Editing a minibinder against a MaoC-like domain-containing protein

The target was a MaoC-like domain-containing protein from Betaproteobacteria: MYPKKNDRYVAAIAGATQKDVNAFGALHGTTGRTHTDPEYAQQHFGGVIVQGALVMAPVMDLCDAILGDAWYQNSEIETKFVAFTRLGDVVTVTIDVQESSPSALQLGYTCTLPDGKVVQAGTITHTPG

The starting design was this minibinder: MRKSYLEELAELAKEKGFVLKIDIPPETEEEWKELLKESGYKDWDDFFRVARERGLKVERVRR

Here is the predicted structure of the unmutated complex.
């Protein structure tokens, strides 16, 4: 069903473990100490940081469910890095349909922690084709 | 070679075929500078210049 203005989609994603972060890093080449060395990360960044693409994956998964796998074509994603996501952080992704027509979609999204803190936010502009 | 948090997102945009625009709020800029230096970049300008040279589909949002 085509998204309509003011539709809202919500998903809560279980917090990543060190094992998840290490496995993701090994697969994608993001094996820096900020992700893989807890003592280093604690000293320099206040804790292990989850990889950015791992944080964005739930946003993209919801878009796949809403729009189908081809949505990446003819799309522009604007993302704002508000704060780092840490191990164990449960992240809630909320997508709001801001504009909807047969020829264009604009979605707003936020990724929030349980206390309401925003870690990532942005917009997605898509031209159906 | 190790990829930074930011290089990872830029490469994803190229792989998937979407345009990625990055907005770095002033209140978080200091924290991100440390991450950039760990990844071998002097500053944000250096990052976006290298990304452009590599053909990555990434742009900075101007405030």
């Amino acid at each position: 069903m085509y998204p309509k203005k003011n539709d809202r989609y919500v998903a809560a994603i279980a917090g990543a473990t060190q094992k998840d972060v290490n496995a993701f890093g090994a697969l994608h080449g993001t094996t820096g100490r900020t992700h893989t060395d807890p003592e280093y990360a604690q000293q320099h960044f206040g804790g292990v940081i989850v990889q950015g693409a791992l944080v964005m994956a739930p946003v993209m998964d919801l878009c796949d469910a809403i729009l189908g796998d081809a949505w990446y074509q003819n799309s522009e994603i604007e993302t704002k890095f508000v704060a780092f996501t840490r191990l164990g952080d449960v992240v809630t992704v909320t997508i709001d349909v801001q504009e909807s027509s047969p020829s264009a979609l604009q979605l707003g999204y936020t990724c929030t922690l349980p206390d309401g803190k925003v870690v990532q936010a942005g917009t997605i502009t898509h031209t159906p084709g | 070679m190790r990829k930074s948090y930011l290089e990872e997102l830029a490469e994803l945009a190229k792989e998937k075929g979407f345009v990625l625009k990055i907005d770095i709020p002033p209140e978080t800029e200091e924290e991100w500078k440390e991450l950039l230096k760990e990844s071998g970049y002097k500053d944000w300008d250096d990052f976006f210049r290298v990304a452009r040279e590599r053909g990555l589909k990434v742009e900075r949002v101007r405030r």

Every structure and binding outcome here is a prediction from a computed interface, and none was measured.

The first mutant carried Glu31→Gln, in the binder's second helix. The starting design, our incumbent, had no reliable placement on the target, so its residues had no contacts we could trust. All told, the mutant was predicted to bind about the same, and the incumbent stayed. Gln31 lay against target Phe84, and the charge here apparently mattered little.

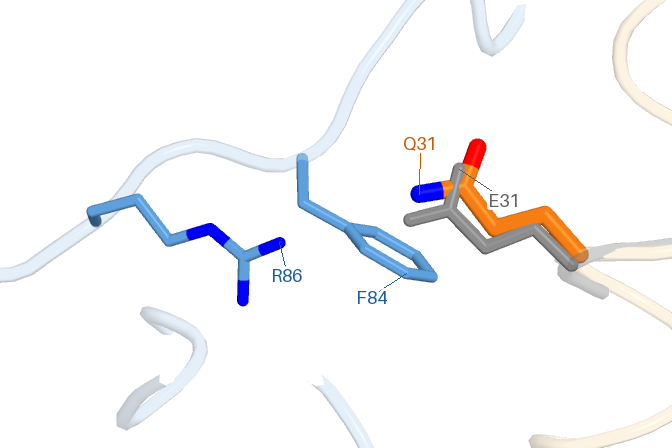
Glu31→Gln beside target Phe84 and Arg86, with the old side chain gray, the new one orange and target residues blue. The close-ups each come from a single predicted structure, whose polar contacts are dashed; only those that persist from model to model count as bonds in the text.

Val19→Ile enlarged a residue in the binder's first strand, whose partners were likewise uncertain. Relative to the incumbent, it seemed to leave predicted complex formation unaffected, and it was not kept. Ile19 made backbone hydrogen bonds with target Ser75 and Ile77 and rested on target Glu76. Both side chains suit a strand, and backbone pairing probably gained nothing from the extra carbon.

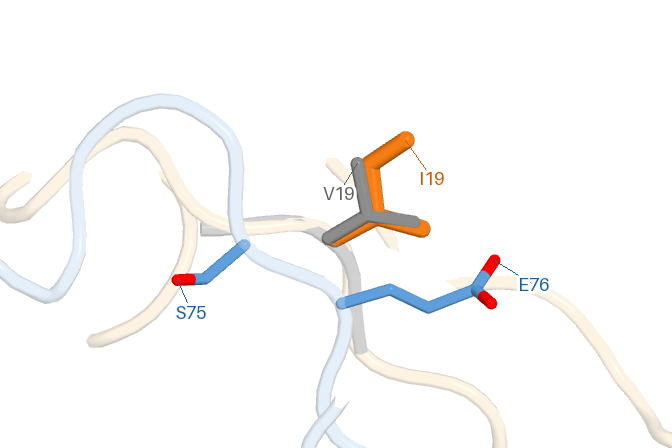
Val19→Ile alongside target Ser75 and Glu76.

Phe18→Asp put an acid in the loop just before that strand, replacing a ring with no established contacts. With it in place, predicted binding was weaker than for the incumbent. The mutant found no dependable position either, so we can only suspect that the nonpolar ring had been useful.

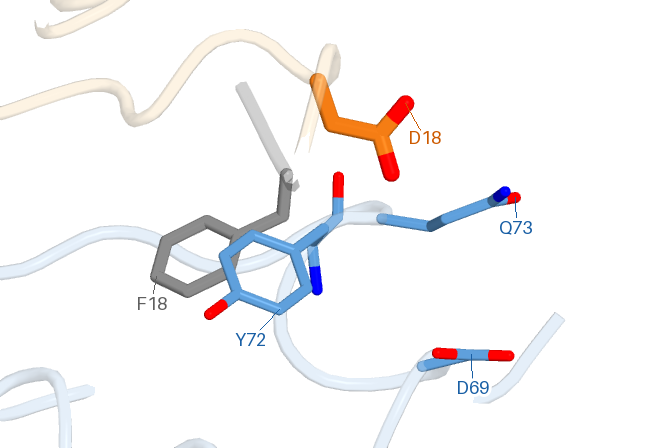
Phe18→Asp near target Asp69, Tyr72 and Gln73, with the old binder laid onto the new pose.

Lys21→Leu removed a positive charge from the strand, at a site whose partners were unresolved. When it was modeled, the complex was destabilized. The placement stayed uncertain, leaving the lost charge as a possible cause without contacts to support it.

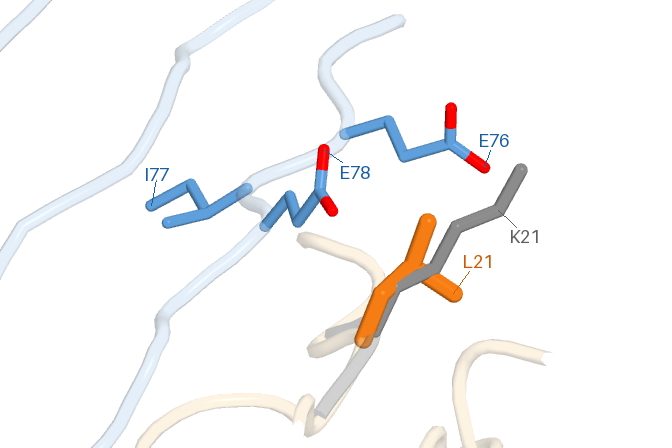
Lys21→Leu opposite target Glu76, Ile77 and Glu78.

Leu35→Phe brought an aromatic ring to the second helix, where the leucine had no assignable contacts. Once this edit was made, predicted binding stayed put, and so did the incumbent. No clear docking emerged, but the position seemed to accept either nonpolar side chain.

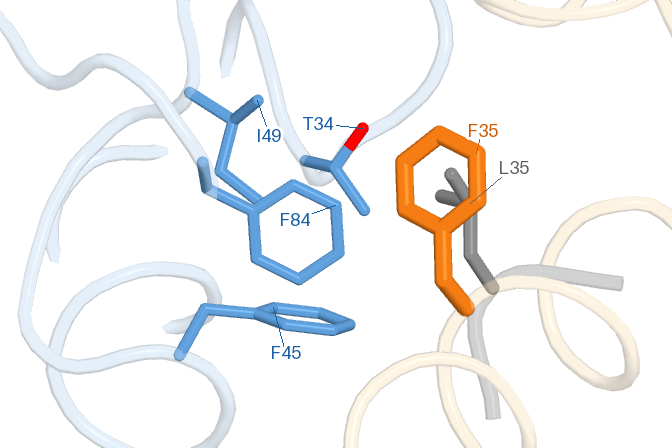
Leu35→Phe among target Thr34, Phe45, Ile49 and Phe84.

Lys21→Gly returned to the strand lysine, still without known partners, and removed its side chain altogether. All told, this mutant was expected to bind more weakly. It could not be placed reliably. Glycine may have loosened the strand, but leucine had also lost ground, which pointed toward something lysine itself supplied.

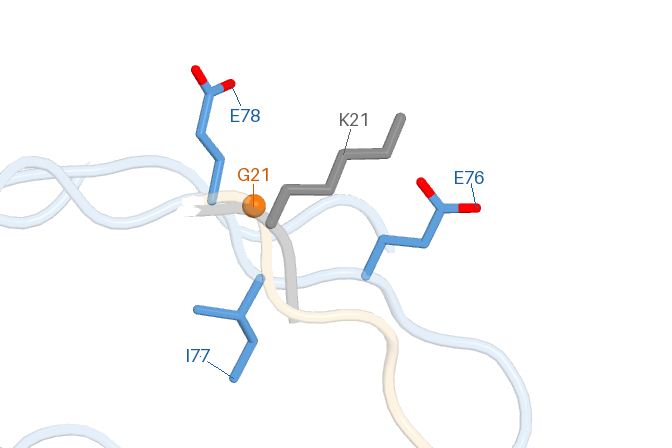
Lys21→Gly facing target Glu76, Ile77 and Glu78.

Phe18→Leu exchanged the loop's ring, its contacts still undefined, for a smaller nonpolar group. Relative to the incumbent, the edit seemed to disfavor the modeled complex. There were no trustworthy contacts to inspect. Taken with the aspartate result, it suggested that the ring's size or shape mattered beyond simple greasiness.

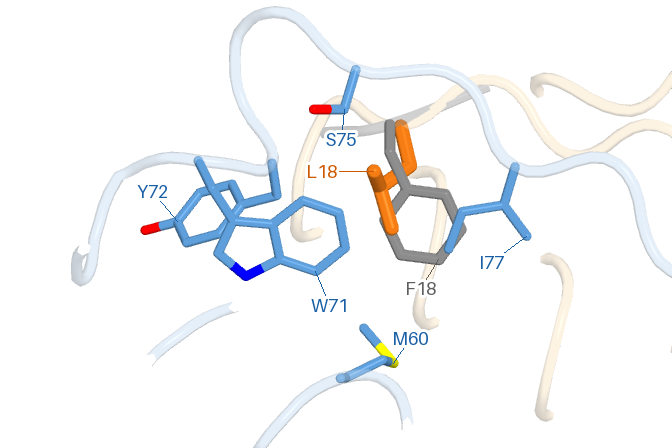
Phe18→Leu amid target Met60, Trp71, Tyr72, Ser75 and Ile77.

Tyr5→Asn took us to the first helix, trading a large aromatic residue of uncertain contacts for a small amide. With it in place, computed binding was about the same, and tyrosine was retained. Neither design docked convincingly, so the tie said little about what tyrosine could offer in a settled interface.

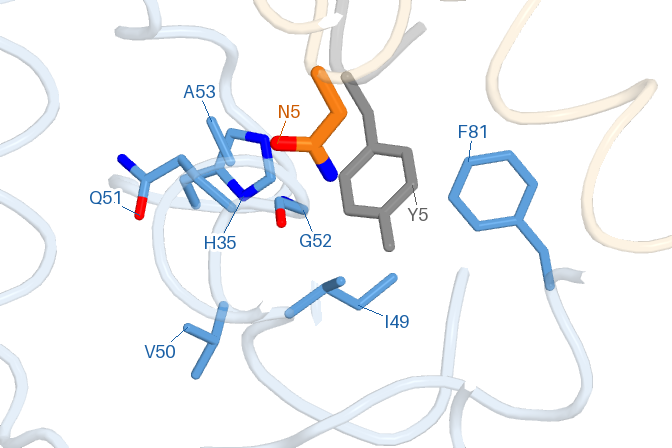
Tyr5→Asn near target His35, Gln51, Gly52 and Phe81.

Glu34→Asp shortened an acid in the second helix that had no assigned partner. When it was modeled, the complex was essentially unaffected, and the edit was left behind. Asp34 touched target Phe45, but that contact brought no evident advantage.

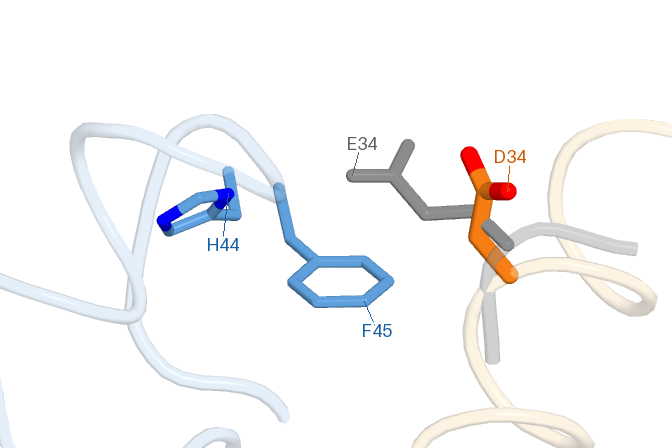
Glu34→Asp beside target His44 and Phe45.

Leu9→Thr put a smaller, more polar residue in the first helix, where the leucine's contacts were unknown. With this change, predicted binding went down. The binder again lacked a dependable placement. Less nonpolar surface could have been responsible, as could threonine's poorer fit to a helix.

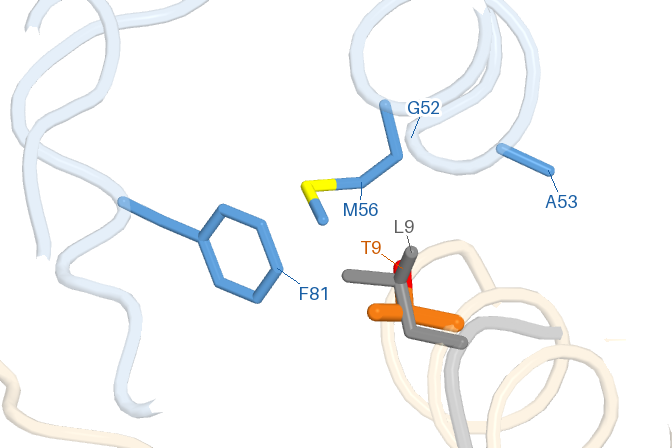
Leu9→Thr near target Gly52, Ala53, Met56 and Phe81.

Trp32→Phe reduced an aromatic side chain in the second helix, again one with no defined partners. All told, this mutant was predicted to bind more strongly, and it became the incumbent. Phe32 nestled against target Phe81, Ala83 and Phe84. The smaller ring plausibly fitted this nonpolar patch more easily than the bulky indole, and the binder now sat firmly enough in the model for its contacts to be read.

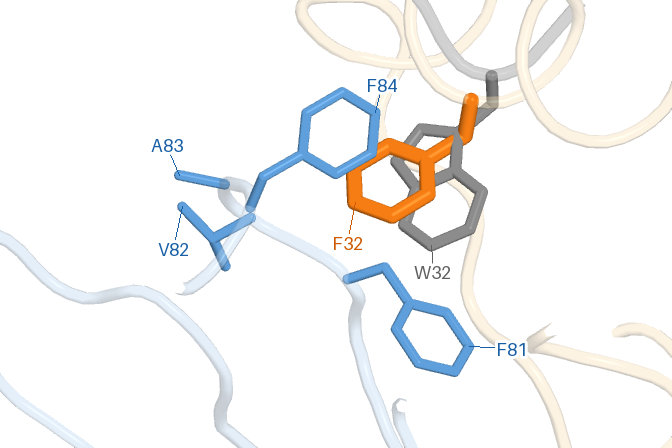
Trp32→Phe against target Phe81, Val82, Ala83 and Phe84.

Asp23→Val was made on that background. The aspartate, in the binder's strand, shared a backbone hydrogen bond with target Thr79, leaned on target Lys80 and sat near the like charge of target Glu78. Relative to the incumbent, the edit seemed to disfavor predicted complex formation. Val23 kept the backbone bond and touched target Glu78 and Lys80, while binder Arg63 gained a salt bridge to that glutamate. However, binder Lys3, Leu35 and Val61 lost contact with target Thr30, Phe45 and Glu78, respectively. Relieving the repulsion apparently did not repay those losses, or the removal of an acid beside a lysine.

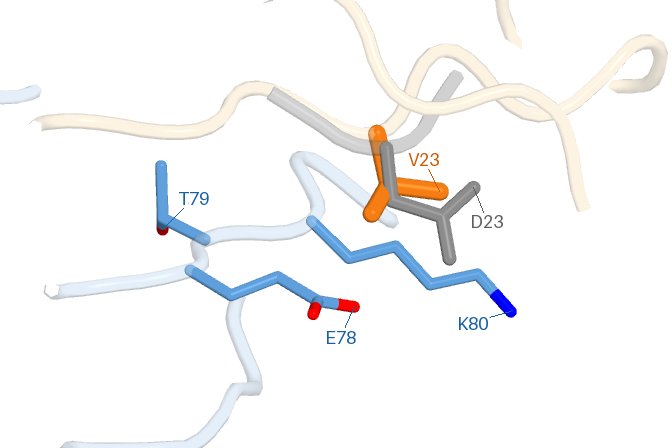
Asp23→Val alongside target Glu78, Thr79 and Lys80.

Arg2→Pro altered the loop at the binder's amino terminus, where arginine made no lasting contact with the target. With it in place, predicted binding was far stronger, and this mutant took over as incumbent. Pro2 rested on target Gly32. Binder Glu8 switched its hydrogen bond from target Thr30 to His28, and binder Asp23 gained a salt bridge with target Lys80. Proline restricts the backbone, so it may have steadied the approach to the first helix and helped seat the whole binder.

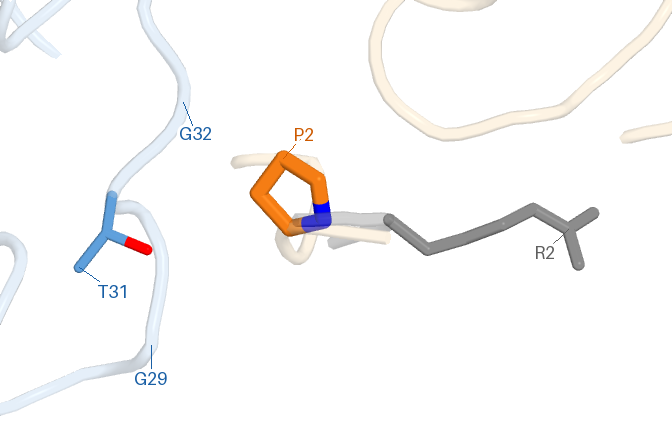
Arg2→Pro beside target Gly29, Thr31 and Gly32.

Gly17→Lys added a long, charged side chain to the loop between the first helix and the strand. The glycine had only grazed target Tyr72 and Gln73. When the edit was modeled, the complex was greatly destabilized, and the binder lost its defined placement. Such faint contacts hardly explained this. Glycine may have permitted a turn that lysine could not comfortably adopt.

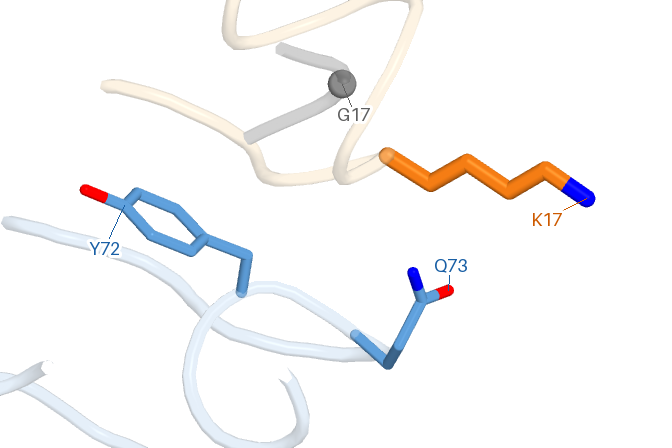
Gly17→Lys near target Tyr72 and Gln73.

Leu20→Ile moved the branch point of a strand residue that just brushed target Ile77 and Thr79. Once this edit was made, predicted binding went down sharply. Ile20 pressed on target Thr79, binder Lys3 gained packing against target Gly29, and binder Glu8 regained its hydrogen bond to target Thr30, but binder Tyr5 lost target His35. The contacts did not account for so large a drop. Perhaps the new shape disturbed how the strand and first helix fitted together.

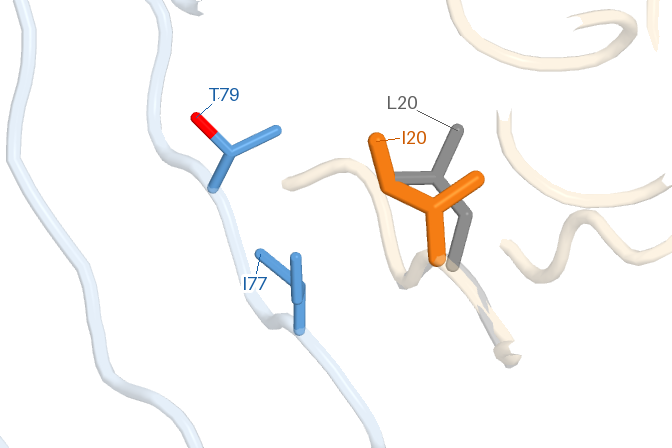
Leu20→Ile opposite target Ile77 and Thr79.

Leu35→Arg introduced a charge where the second helix's leucine lay against target Thr34 and Phe84. All told, the mutant was predicted to bind far more weakly. Arg35 hydrogen-bonded to target His35 and touched target Phe45, Ile49 and Phe84, and binder Pro25 reached target Phe81. Meanwhile, binder Lys3 lost its hydrogen bond to the backbone of target His28, and binder Tyr5 and Glu8 came away from target His35 and Ala53, respectively. Phenylalanine had been tolerated on the starting design, so the likely trouble was a long, charged group making its own contacts at the first helix's expense.

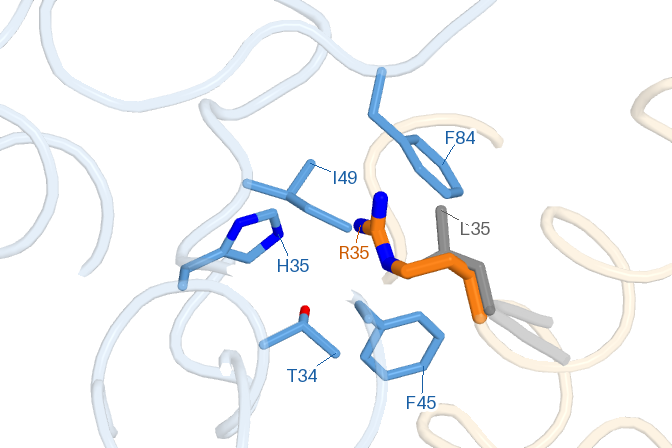
Leu35→Arg among target Thr34, His35, Phe45, Ile49 and Phe84.

Leu9→Lys changed a first-helix residue now seen tucked against target Ala53, Met56 and Phe81. Relative to the incumbent, it seemed to strongly disfavor the computed complex. No reliable docking remained. Burying a charge among nonpolar groups is costly, and together with the threonine result, this suggested that the site needed a substantial hydrophobic side chain.

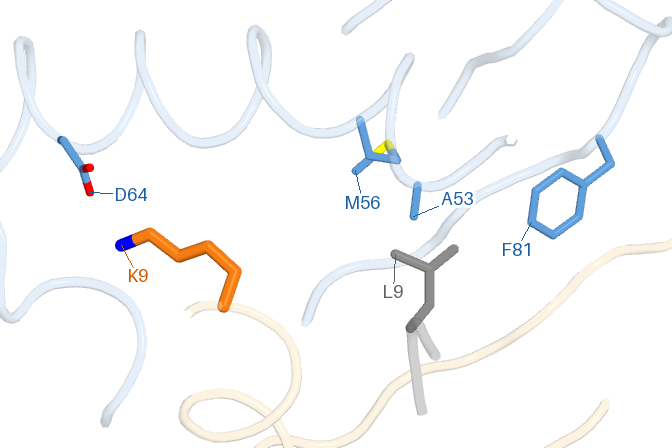
Leu9→Lys near target Ala53, Met56, Asp64 and Phe81, with the mutant laid onto the earlier design's pose.

Glu8→Asn shortened and neutralized its neighbor in the helix. The glutamate had lain along target Phe24, His28, Thr30 and Ala53, hydrogen-bonding to the histidine. With asparagine in place, predicted binding was weaker than for the incumbent. Asn8 touched only target Thr30. Binder Lys3 gained packing on target Gly29 but lost its bond to the backbone of target His28, while binder Asp23 gained a backbone bond with target Phe81 but lost its salt bridge to target Lys80. Asparagine probably lacked the reach to do the glutamate's job.

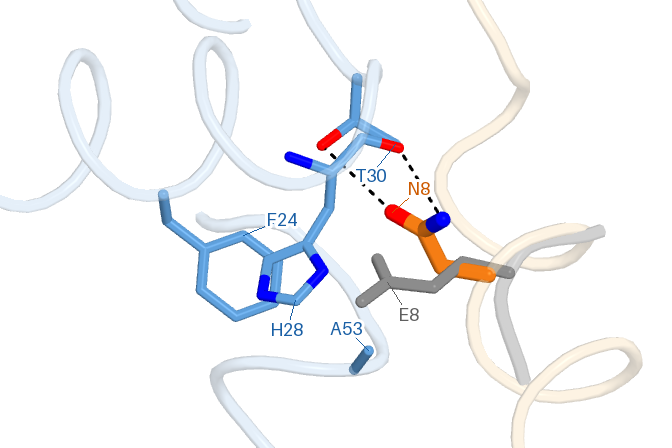
Glu8→Asn beside target Phe24, His28, Thr30 and Ala53.

Lys21→Glu reversed a charge on the strand. In the incumbent, the lysine formed a salt bridge with target Glu76, lay against target Glu78 and paired its backbone with target Ile77 and Thr79. When the edit was modeled, the complex was severely destabilized, leaving no credible placement. An acid between those glutamates would likely be repelled. Since leucine and glycine had also fared worse, the positive charge seemed useful in itself.

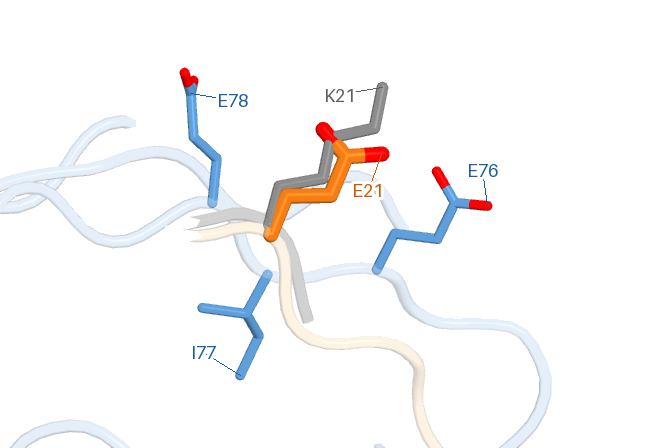
Lys21→Glu facing target Glu76, Ile77 and Glu78.

The best design overall was Arg2→Pro/Trp32→Phe, with a confidently modeled interface and predicted binding far stronger than at the start. Its sequence was: MPKSYLEELAELAKEKGFVLKIDIPPETEEEFKELLKESGYKDWDDFFRVARERGLKVERVRR

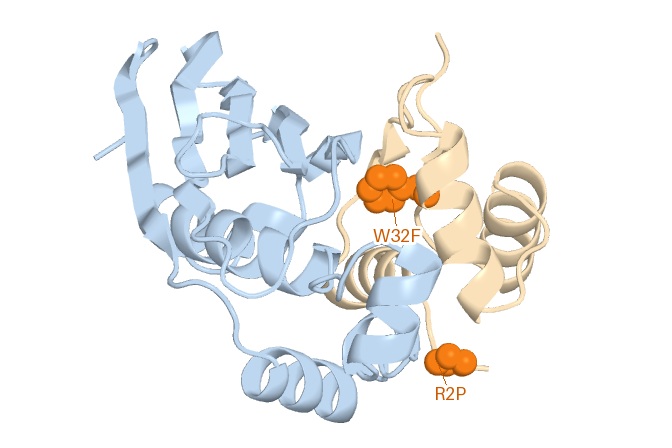
The whole final complex, with the target pale blue, the binder pale orange and the Arg2→Pro/Trp32→Phe side chains as orange spheres.

So what did this target want from a binder? The predictions favored a strand in which binder Val19, Lys21 and Asp23 paired with the target backbone between Ser75 and Thr79. Valine or isoleucine served at position 19, while the other side chains did best matching the charges opposite: lysine at 21 for target Glu76, and aspartate at 23 for target Lys80.

They also favored well-fitted nonpolar side chains: binder Leu9 on target Ala53, Met56 and Phe81; binder Phe18 on target Met60, Tyr72 and Ile77; binder Phe32 on target Phe81, Ala83 and Phe84; and a hydrophobic residue at binder position 35 beside target Phe84. Near the binder's amino terminus, they preferred proline at 2, against target Gly32, and glutamate at 8, long enough to reach target His28.

The things to avoid in the binder, by these predictions, were lysine or threonine at 9, aspartate or leucine at 18, arginine at 35, and loss of the charges at 8, 21 and 23. Binder Gly17 and Leu20 were also best left alone: they scarcely met the target, yet the replacement tried at each cost a great deal of predicted binding.